The target was an N-acetyltransferase from a Hadesarchaea archaeon.

Target sequence: MRVEKSREGNLQRYECWDTFTVAGFAVVRIDECVQILDINVRREWRGRGVGSGLLAAILDDFGDRRITAEVFEERLPWYERSGFRRVGEKGPLVVVEFSPSLTRKGASGNP

Starting nanobody (numbered sequentially, not by an antibody scheme): DVQLVESGGGLVQPGGSLRLSCAASESLFGYFMFAWYRQGPGEQRELVAVITYFGDAGYADSVKGRFTISRDNAKNMVYLLMSNLRPEDTAVYYCNRLSDPPWGQGTQVTVSS

Modelled complex:
């Protein structure tokens, strides 16, 4: 399976392909900070690392930026393992944030 | 930009049901989580239901078990089936993409005997 990227304006889409089918996708909006609008995996592909692969691709592209998302509470531990922290709530969703100053080693001076 | 048109509101007795519809005019419908919000008189707008592209849904505690959000990606439609309606459900209901609101005019739901 491979991840393909495409950009339209300030939106960037990631698609994880099986053969003929998108197994999962992610969409981010790029403004002053980066906002994950959705990471979604087909039911039959869940638990196989598709979502983690999509999040890793986002962090590879934007891990030097502040990233936010509004996510189901059940997904909070999954986001926390990738360096996000809970910063708020919005109805049935929790708000999470990735802050690059907290996730970089002090020895790293490269982008 | 996405244009969103809400419909299906009306006057209904307590215990009744309504189905709200939201038509999205833009091809970006399939990229986004969608949500239903409501705003009662003098109240702040609150998120009541959310749905992902592949159909996972979440609900505010105040509507859990009574409201059902669904979507038809082929028709660019999002729906809210409201059952066992109560007077406190009286509000203007709005649909929107999660995270970036242009707000439509909404659809009024009034629950009164």
């Amino acid at each position: 399976m491979r991840v393909e990227k495409s950009r339209e304006g300030n939106l960037q889409r990631y698609e994880c392909w099986d053969t003929f089918t998108v197994a999962g996708f992610a969409v981010v909006r790029i403004d002053e900070c980066v906002q994950i609008l959705d990471i979604n995996v087909r039911r039959e592909w869940r638990g196989r690392g598709v979502g983690s692969g999509l999040l890793a691709a986002i962090l590879d592209d934007f891990g030097d930026r502040r990233i936010t998302a509004e996510v189901f509470e059940e997904r909070l531990p999954w986001y926390e393992r990738s360096g996000f922290r809970r910063v708020g709530e919005k109805g049935p969703l929790v708000v999470v944030e990735f802050s690059p100053s907290l996730t970089r080693k002090g020895a790293s001076g490269n982008p | 930009d996405v244009q969103l048109v809400e419909s299906g509101g009306g006057l209904v007795q307590p215990g009744g049901s309504l189905r709200l519809s939201c038509a999205a005019s833009e091809s970006l419908f399939g990229y986004f989580m969608f949500a239903w919000y409501r705003q009662g008189p003098g109240e702040q707008r609150e998120l009541v239901a959310v749905i992902t592209y592949f159909g996972d849904a979440g609900y505010a505690d105040s509507v859990k078990g009574r409201f059902t959000i669904s979507r038809d990606n082929a028709k660019n439609m999002v729906y809210l089936l409201m059952s066992n309606l109560r007077p406190e459900d009286t509000a203007v209901y709005y649909c929107n993409r999660l995270s970036d609101p242009p707000w439509g005019q909404g659809t009024q739901v009034t629950v009164s005997s």

All structures and binding outcomes were computed, and none was tested experimentally.

## Variant 1: Y31F+S99L

The Y31F+S99L variant was predicted to bind worse than the starting design, which remained the incumbent. In CDR1, Y31 had rested against target R13 and V27, whereas phenylalanine held no stable contact. In CDR3, S99L exchanged a backbone hydrogen bond to target R29 for packing against L37 and E70. Either loss could have been responsible.

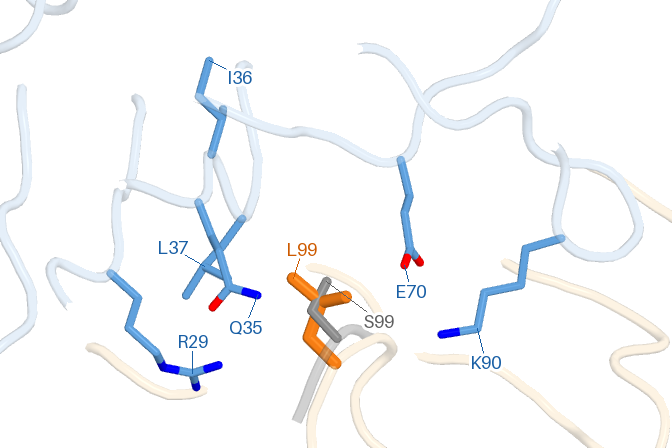
S99L near target R29, L37 and E70, with the old side chain in gray, the new one in orange and target residues in blue. Throughout, dashed lines are the polar contacts of just the one model drawn; the text counts only contacts that most of the models share.

## Variant 2: G30T+Y53F+F54H

For predicted binding, G30T+Y53F+F54H was strongly detrimental and was discarded. No reliable binding mode emerged, so new contacts could not be assigned. Previously, binder G30 had grazed target F25, Y53 had leaned on it, and F54 in CDR2 had covered F25, N40, V41 and R42. The smaller, more polar histidine may have suited that patch poorly.

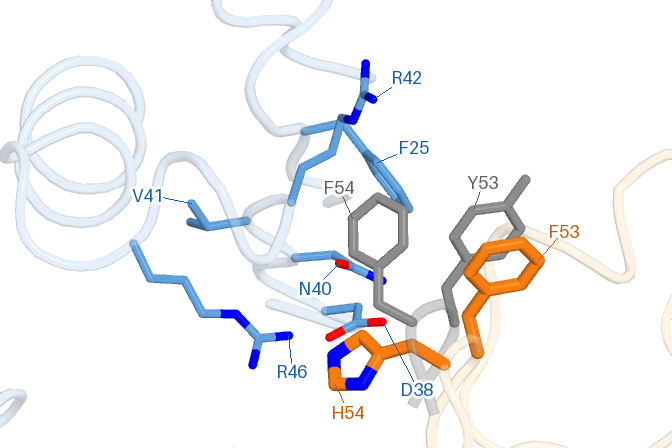
F54H and Y53F with target F25, N40, V41 and R42.

## Variant 3: Y31W

With Y31W in place, predicted binding was much stronger, and this variant became the incumbent. Tryptophan kept the tyrosine's contacts with target R13 and V27 and extended to E8 and L11, while binder L28 also met E8. The broader ring probably buried more of this strand surface, including the aliphatic parts of its charged side chains.

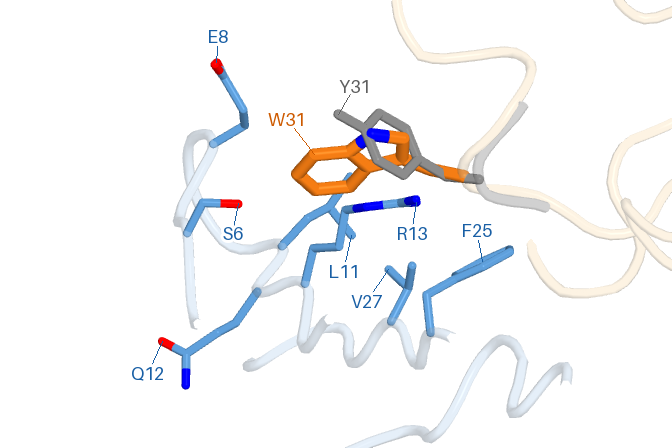
Y31W with target E8, L11, R13 and V27.

## Variant 4: W31Y+D100Q

W31Y+D100Q sharply reduced predicted binding, and the incumbent was kept. Tyrosine touched target R13 and F25 but gave up E8, L11 and V27. In CDR3, glutamine replaced the D100 salt bridge to target R29 with a hydrogen bond and packing against R29 and L37. The reversion probably explained much of the drop, leaving the cost of D100Q unresolved.

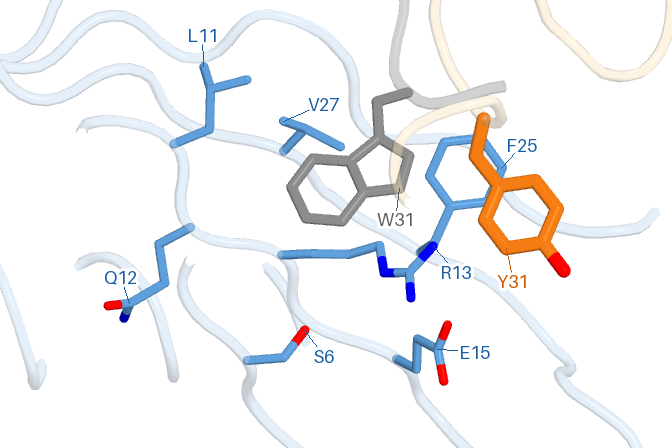
W31Y with target L11, R13, F25 and V27.

## Variant 5: M33R+T52K

Introduced into the incumbent, M33R+T52K boosted predicted binding and was carried forward. M33 in CDR1 had merely lain against target D38; arginine added a salt bridge to it and hydrogen bonds to the L37 and E70 backbones. In CDR2, lysine lost the T52 hydrogen bond to target N40 but kept F72 contact, paired with D38 and bonded to the I39 backbone. Charge complementarity at D38 was the likely benefit, although the mutations were not separated.

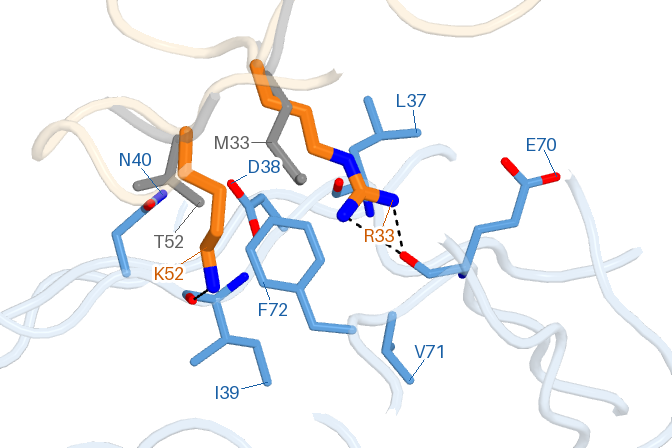
T52K and M33R with target L37, D38, I39, E70 and F72.

## Variant 6: G30S

When G30S was introduced, predicted binding stayed about the same, and glycine was retained. Both residues only brushed target R13 and F25, suggesting that this CDR1 position was peripheral.

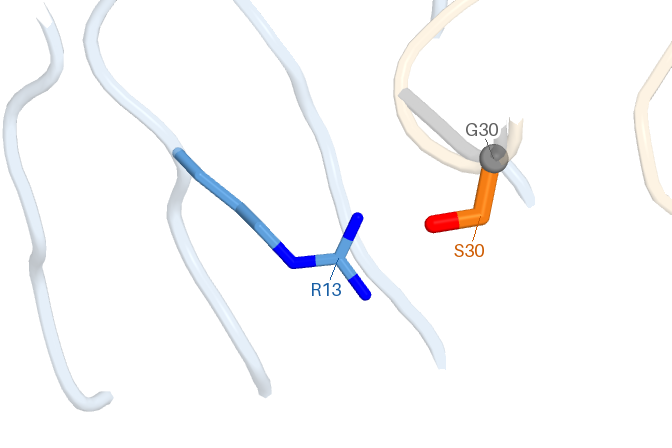
G30S beside target R13.

## Variant 7: K52T+G58Y

The K52T+G58Y variant was predicted to bind far worse and was dropped. Threonine recovered the hydrogen bond to target N40 but lost the lysine's contacts with D38, I39 and F72, and the salt bridge from binder R33 to D38 also disappeared. Y58 in CDR2 reached target F72 and E74, where glycine had made little contact. The lost ion pairs were a plausible cause, though the added bulk may have contributed.

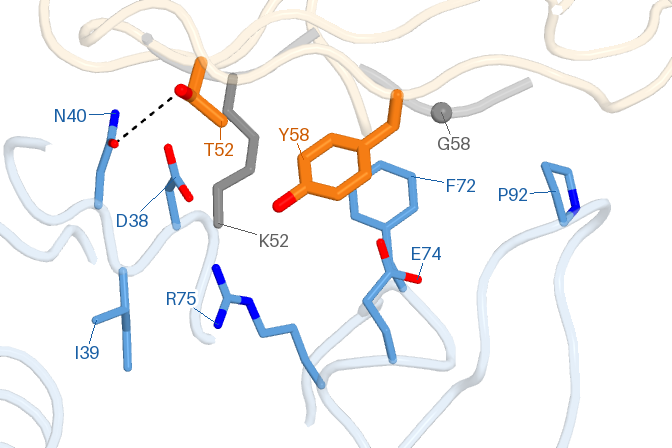
K52T and G58Y with target D38, N40, F72 and E74.

## Variant 8: Y53F

For predicted binding, Y53F was neutral and was not adopted. The ring stayed against target F25, and a backbone hydrogen bond to N40 appeared. The hydroxyl therefore seemed dispensable, making this mutation an unlikely sole cause of the result in variant 2.

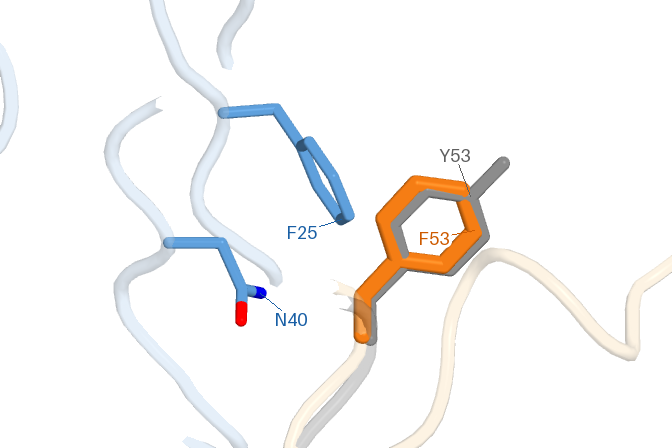
Y53F with target F25 and N40.

## Variant 9: F32I

With F32I in place, predicted binding was much weaker, so F32 was kept. Phenylalanine had contacted target L11 and L37, whereas isoleucine sat against F25, V27 and D38. Binder W31 lost target E8 and L11, L28 lost E8, and F29 moved into contact with that area. The flat ring apparently positioned CDR1 in a way that a β-branched side chain could not.

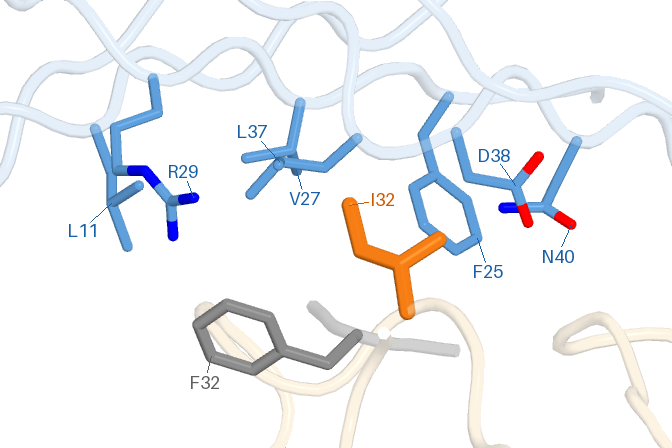
F32I with target L11, F25, V27, L37 and D38.

## Variant 10: L28T+R33Q+K52A

L28T+R33Q+K52A lowered predicted binding greatly and was set aside. Threonine in CDR1 loosened the leucine's contact with target E8. Q33 still touched target D38 and bonded to the L37 backbone, but lost the E70 hydrogen bond, and A52 hardly reached the target. Removing both positive charges from D38 probably mattered most.

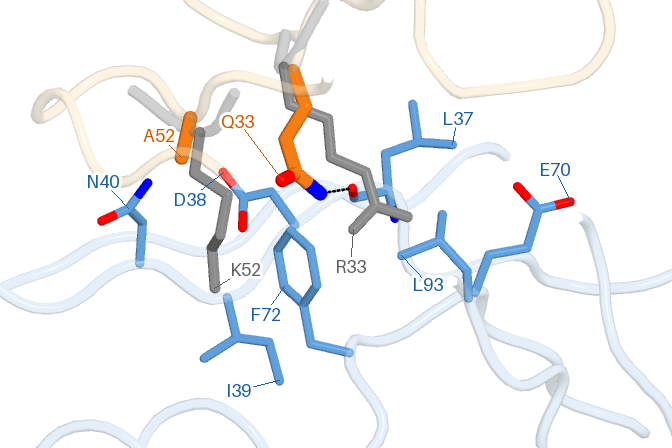
R33Q and K52A with target L37, D38, I39 and E70.

## Variant 11: Y53S+L98F

Introduced into the incumbent, Y53S+L98F impaired predicted binding and was not retained. Serine still touched target F25, though with less surface to offer. In CDR3, L98 had contacted target L93, while phenylalanine lay against R29 and L37. Binder R33 switched its salt bridge from target D38 to E70. Either the missing ring or this rearrangement could have explained the decline.

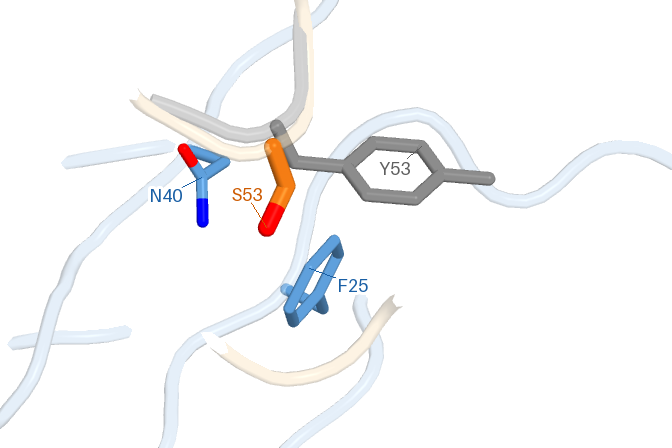
Y53S with target F25 and N40.

## Variant 12: R33L+V50L

When R33L+V50L was introduced, predicted binding weakened greatly, and the incumbent stood. L33 remained against target D38 but could form neither the salt bridge nor the arginine's hydrogen bonds. In CDR2, L50 touched target F72 and L93 just as valine had. The contacts thus pointed to R33L, although crowding by L50 was not excluded.

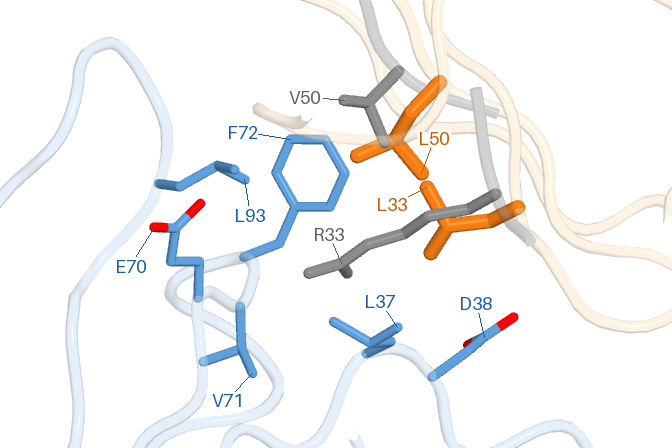
R33L and V50L with target D38, E70, F72 and L93.

## Variant 13: A57W

The A57W variant was predicted to bind worse, and alanine was retained. Both side chains at this CDR2 position only skimmed target F72, so the added bulk gained no packing. The contacts did not explain the decline.

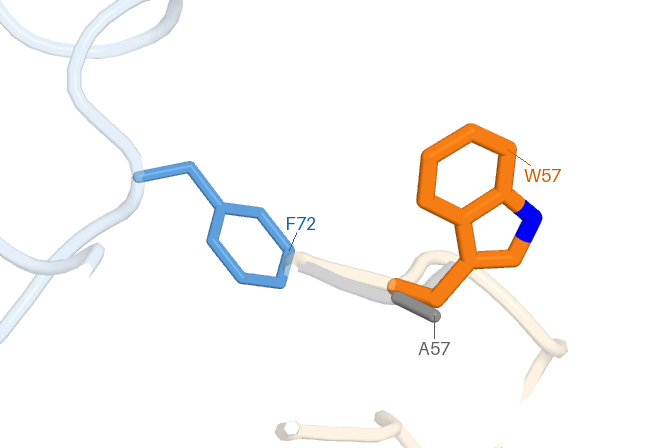
A57W beside target F72.

## Variant 14: Y53F+F54Y+L98N

For predicted binding, Y53F+F54Y+L98N was beneficial, and the variant became the incumbent. F53 kept target F25 and again formed a backbone hydrogen bond to N40. Y54 covered the same patch as phenylalanine, while N98 gave up target L93 and only grazed R29 and L37. Binder R33 lost its hydrogen bond to the L37 backbone. As Y53F alone had been neutral, the gain probably involved the other mutations, but the contacts offered no clear reason.

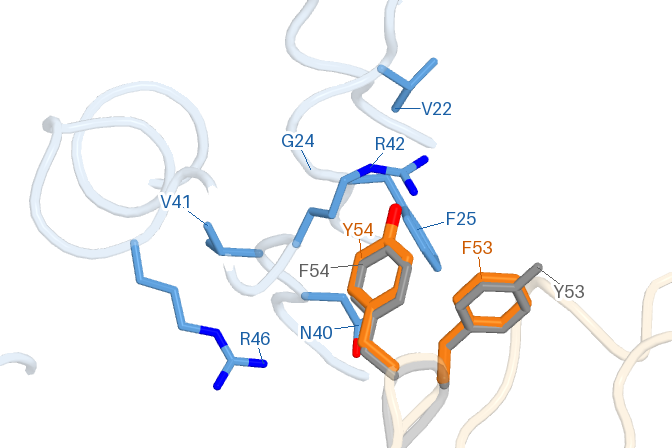
F54Y and Y53F with target F25, N40, V41 and R42.

## Variant 15: Y54W

With Y54W in place, predicted binding was about the same, and tyrosine was kept. Tryptophan preserved the contacts with target F25, N40, V41 and R42 and added G24, while binder S99 gained a hydrogen bond to target K90. The site appeared to accommodate a larger ring without rewarding it.

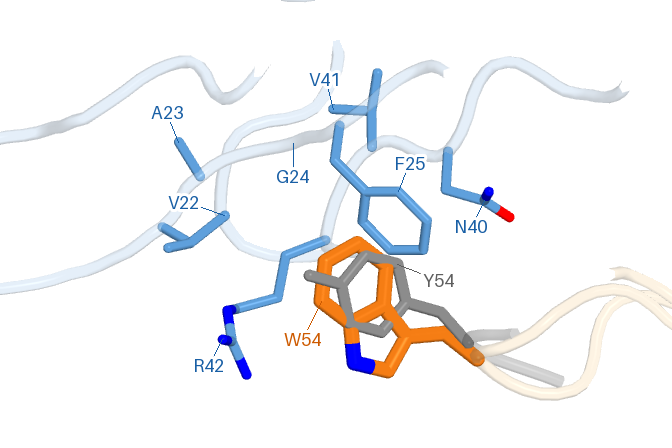
Y54W with target G24, F25, N40, V41 and R42.

## Variant 16: F53R+Y54V+A57L

F53R+Y54V+A57L severely reduced predicted binding and was discarded. The complex could not be modelled with confidence. The mutations removed both CDR2 rings that had met target F25 and enlarged position 57, near F72. Arginine may also have been disfavored near target R42 and R46, but no single cause was isolated.

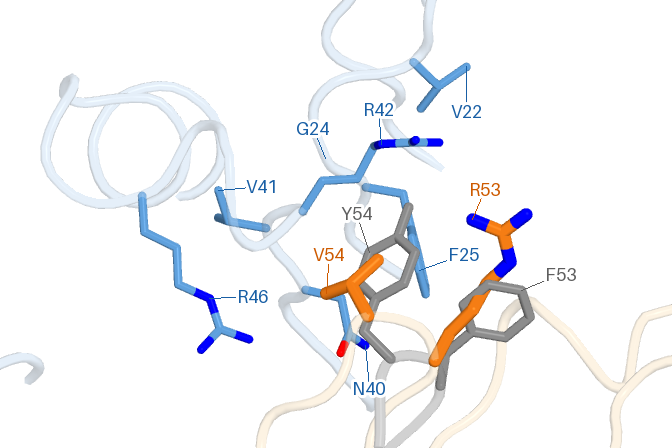
Y54V and F53R with target F25, N40, R42 and R46.

## Final design and target preferences

The best design was variant 14, which carried Y31W+M33R+T52K+Y53F+F54Y+L98N. It had a confidently modelled interface and was predicted to bind far better than the starting nanobody.

Final sequence: DVQLVESGGGLVQPGGSLRLSCAASESLFGWFRFAWYRQGPGEQRELVAVIKFYGDAGYADSVKGRFTISRDNAKNMVYLLMSNLRPEDTAVYYCNRNSDPPWGQGTQVTVSS

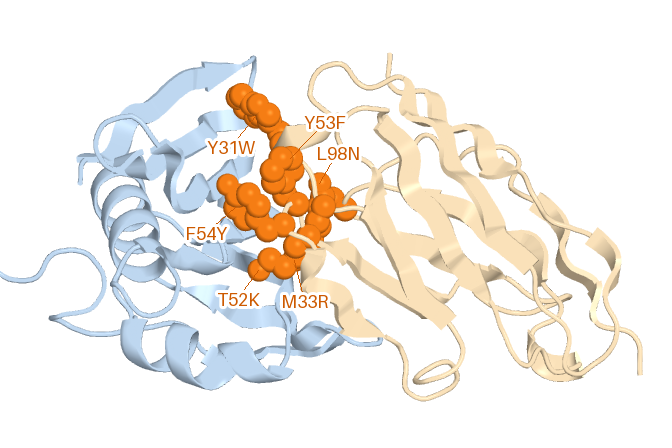
The final complex, with the target in pale blue, the binder in pale orange and side chains differing from the start as orange spheres.

The predictions favored large aromatic side chains against the target's strands. Tryptophan at binder position 31, spanning target E8, L11, R13 and V27, gave the only isolated gain, and F32 beside it covered L11 and L37. Around target F25 and N40 to R42, phenylalanine or tyrosine suited binder position 53, and those residues or tryptophan suited 54.

The models also favored long, positive side chains at binder positions 33 and 52, paired with target D38 and hydrogen-bonded to nearby backbone. Binder D56 and D100 complemented target R46 and R29, while V50 and framework L47 covered the hydrophobic patch of F72, P92 and L93, although none of these was tested alone.

The predictions argued against a smaller ring at binder position 31, isoleucine at 32 and tryptophan at 57. On the less direct evidence of combined mutations, they also disfavored uncharged residues at 33 or 52, serine or arginine at 53, and histidine or valine at 54.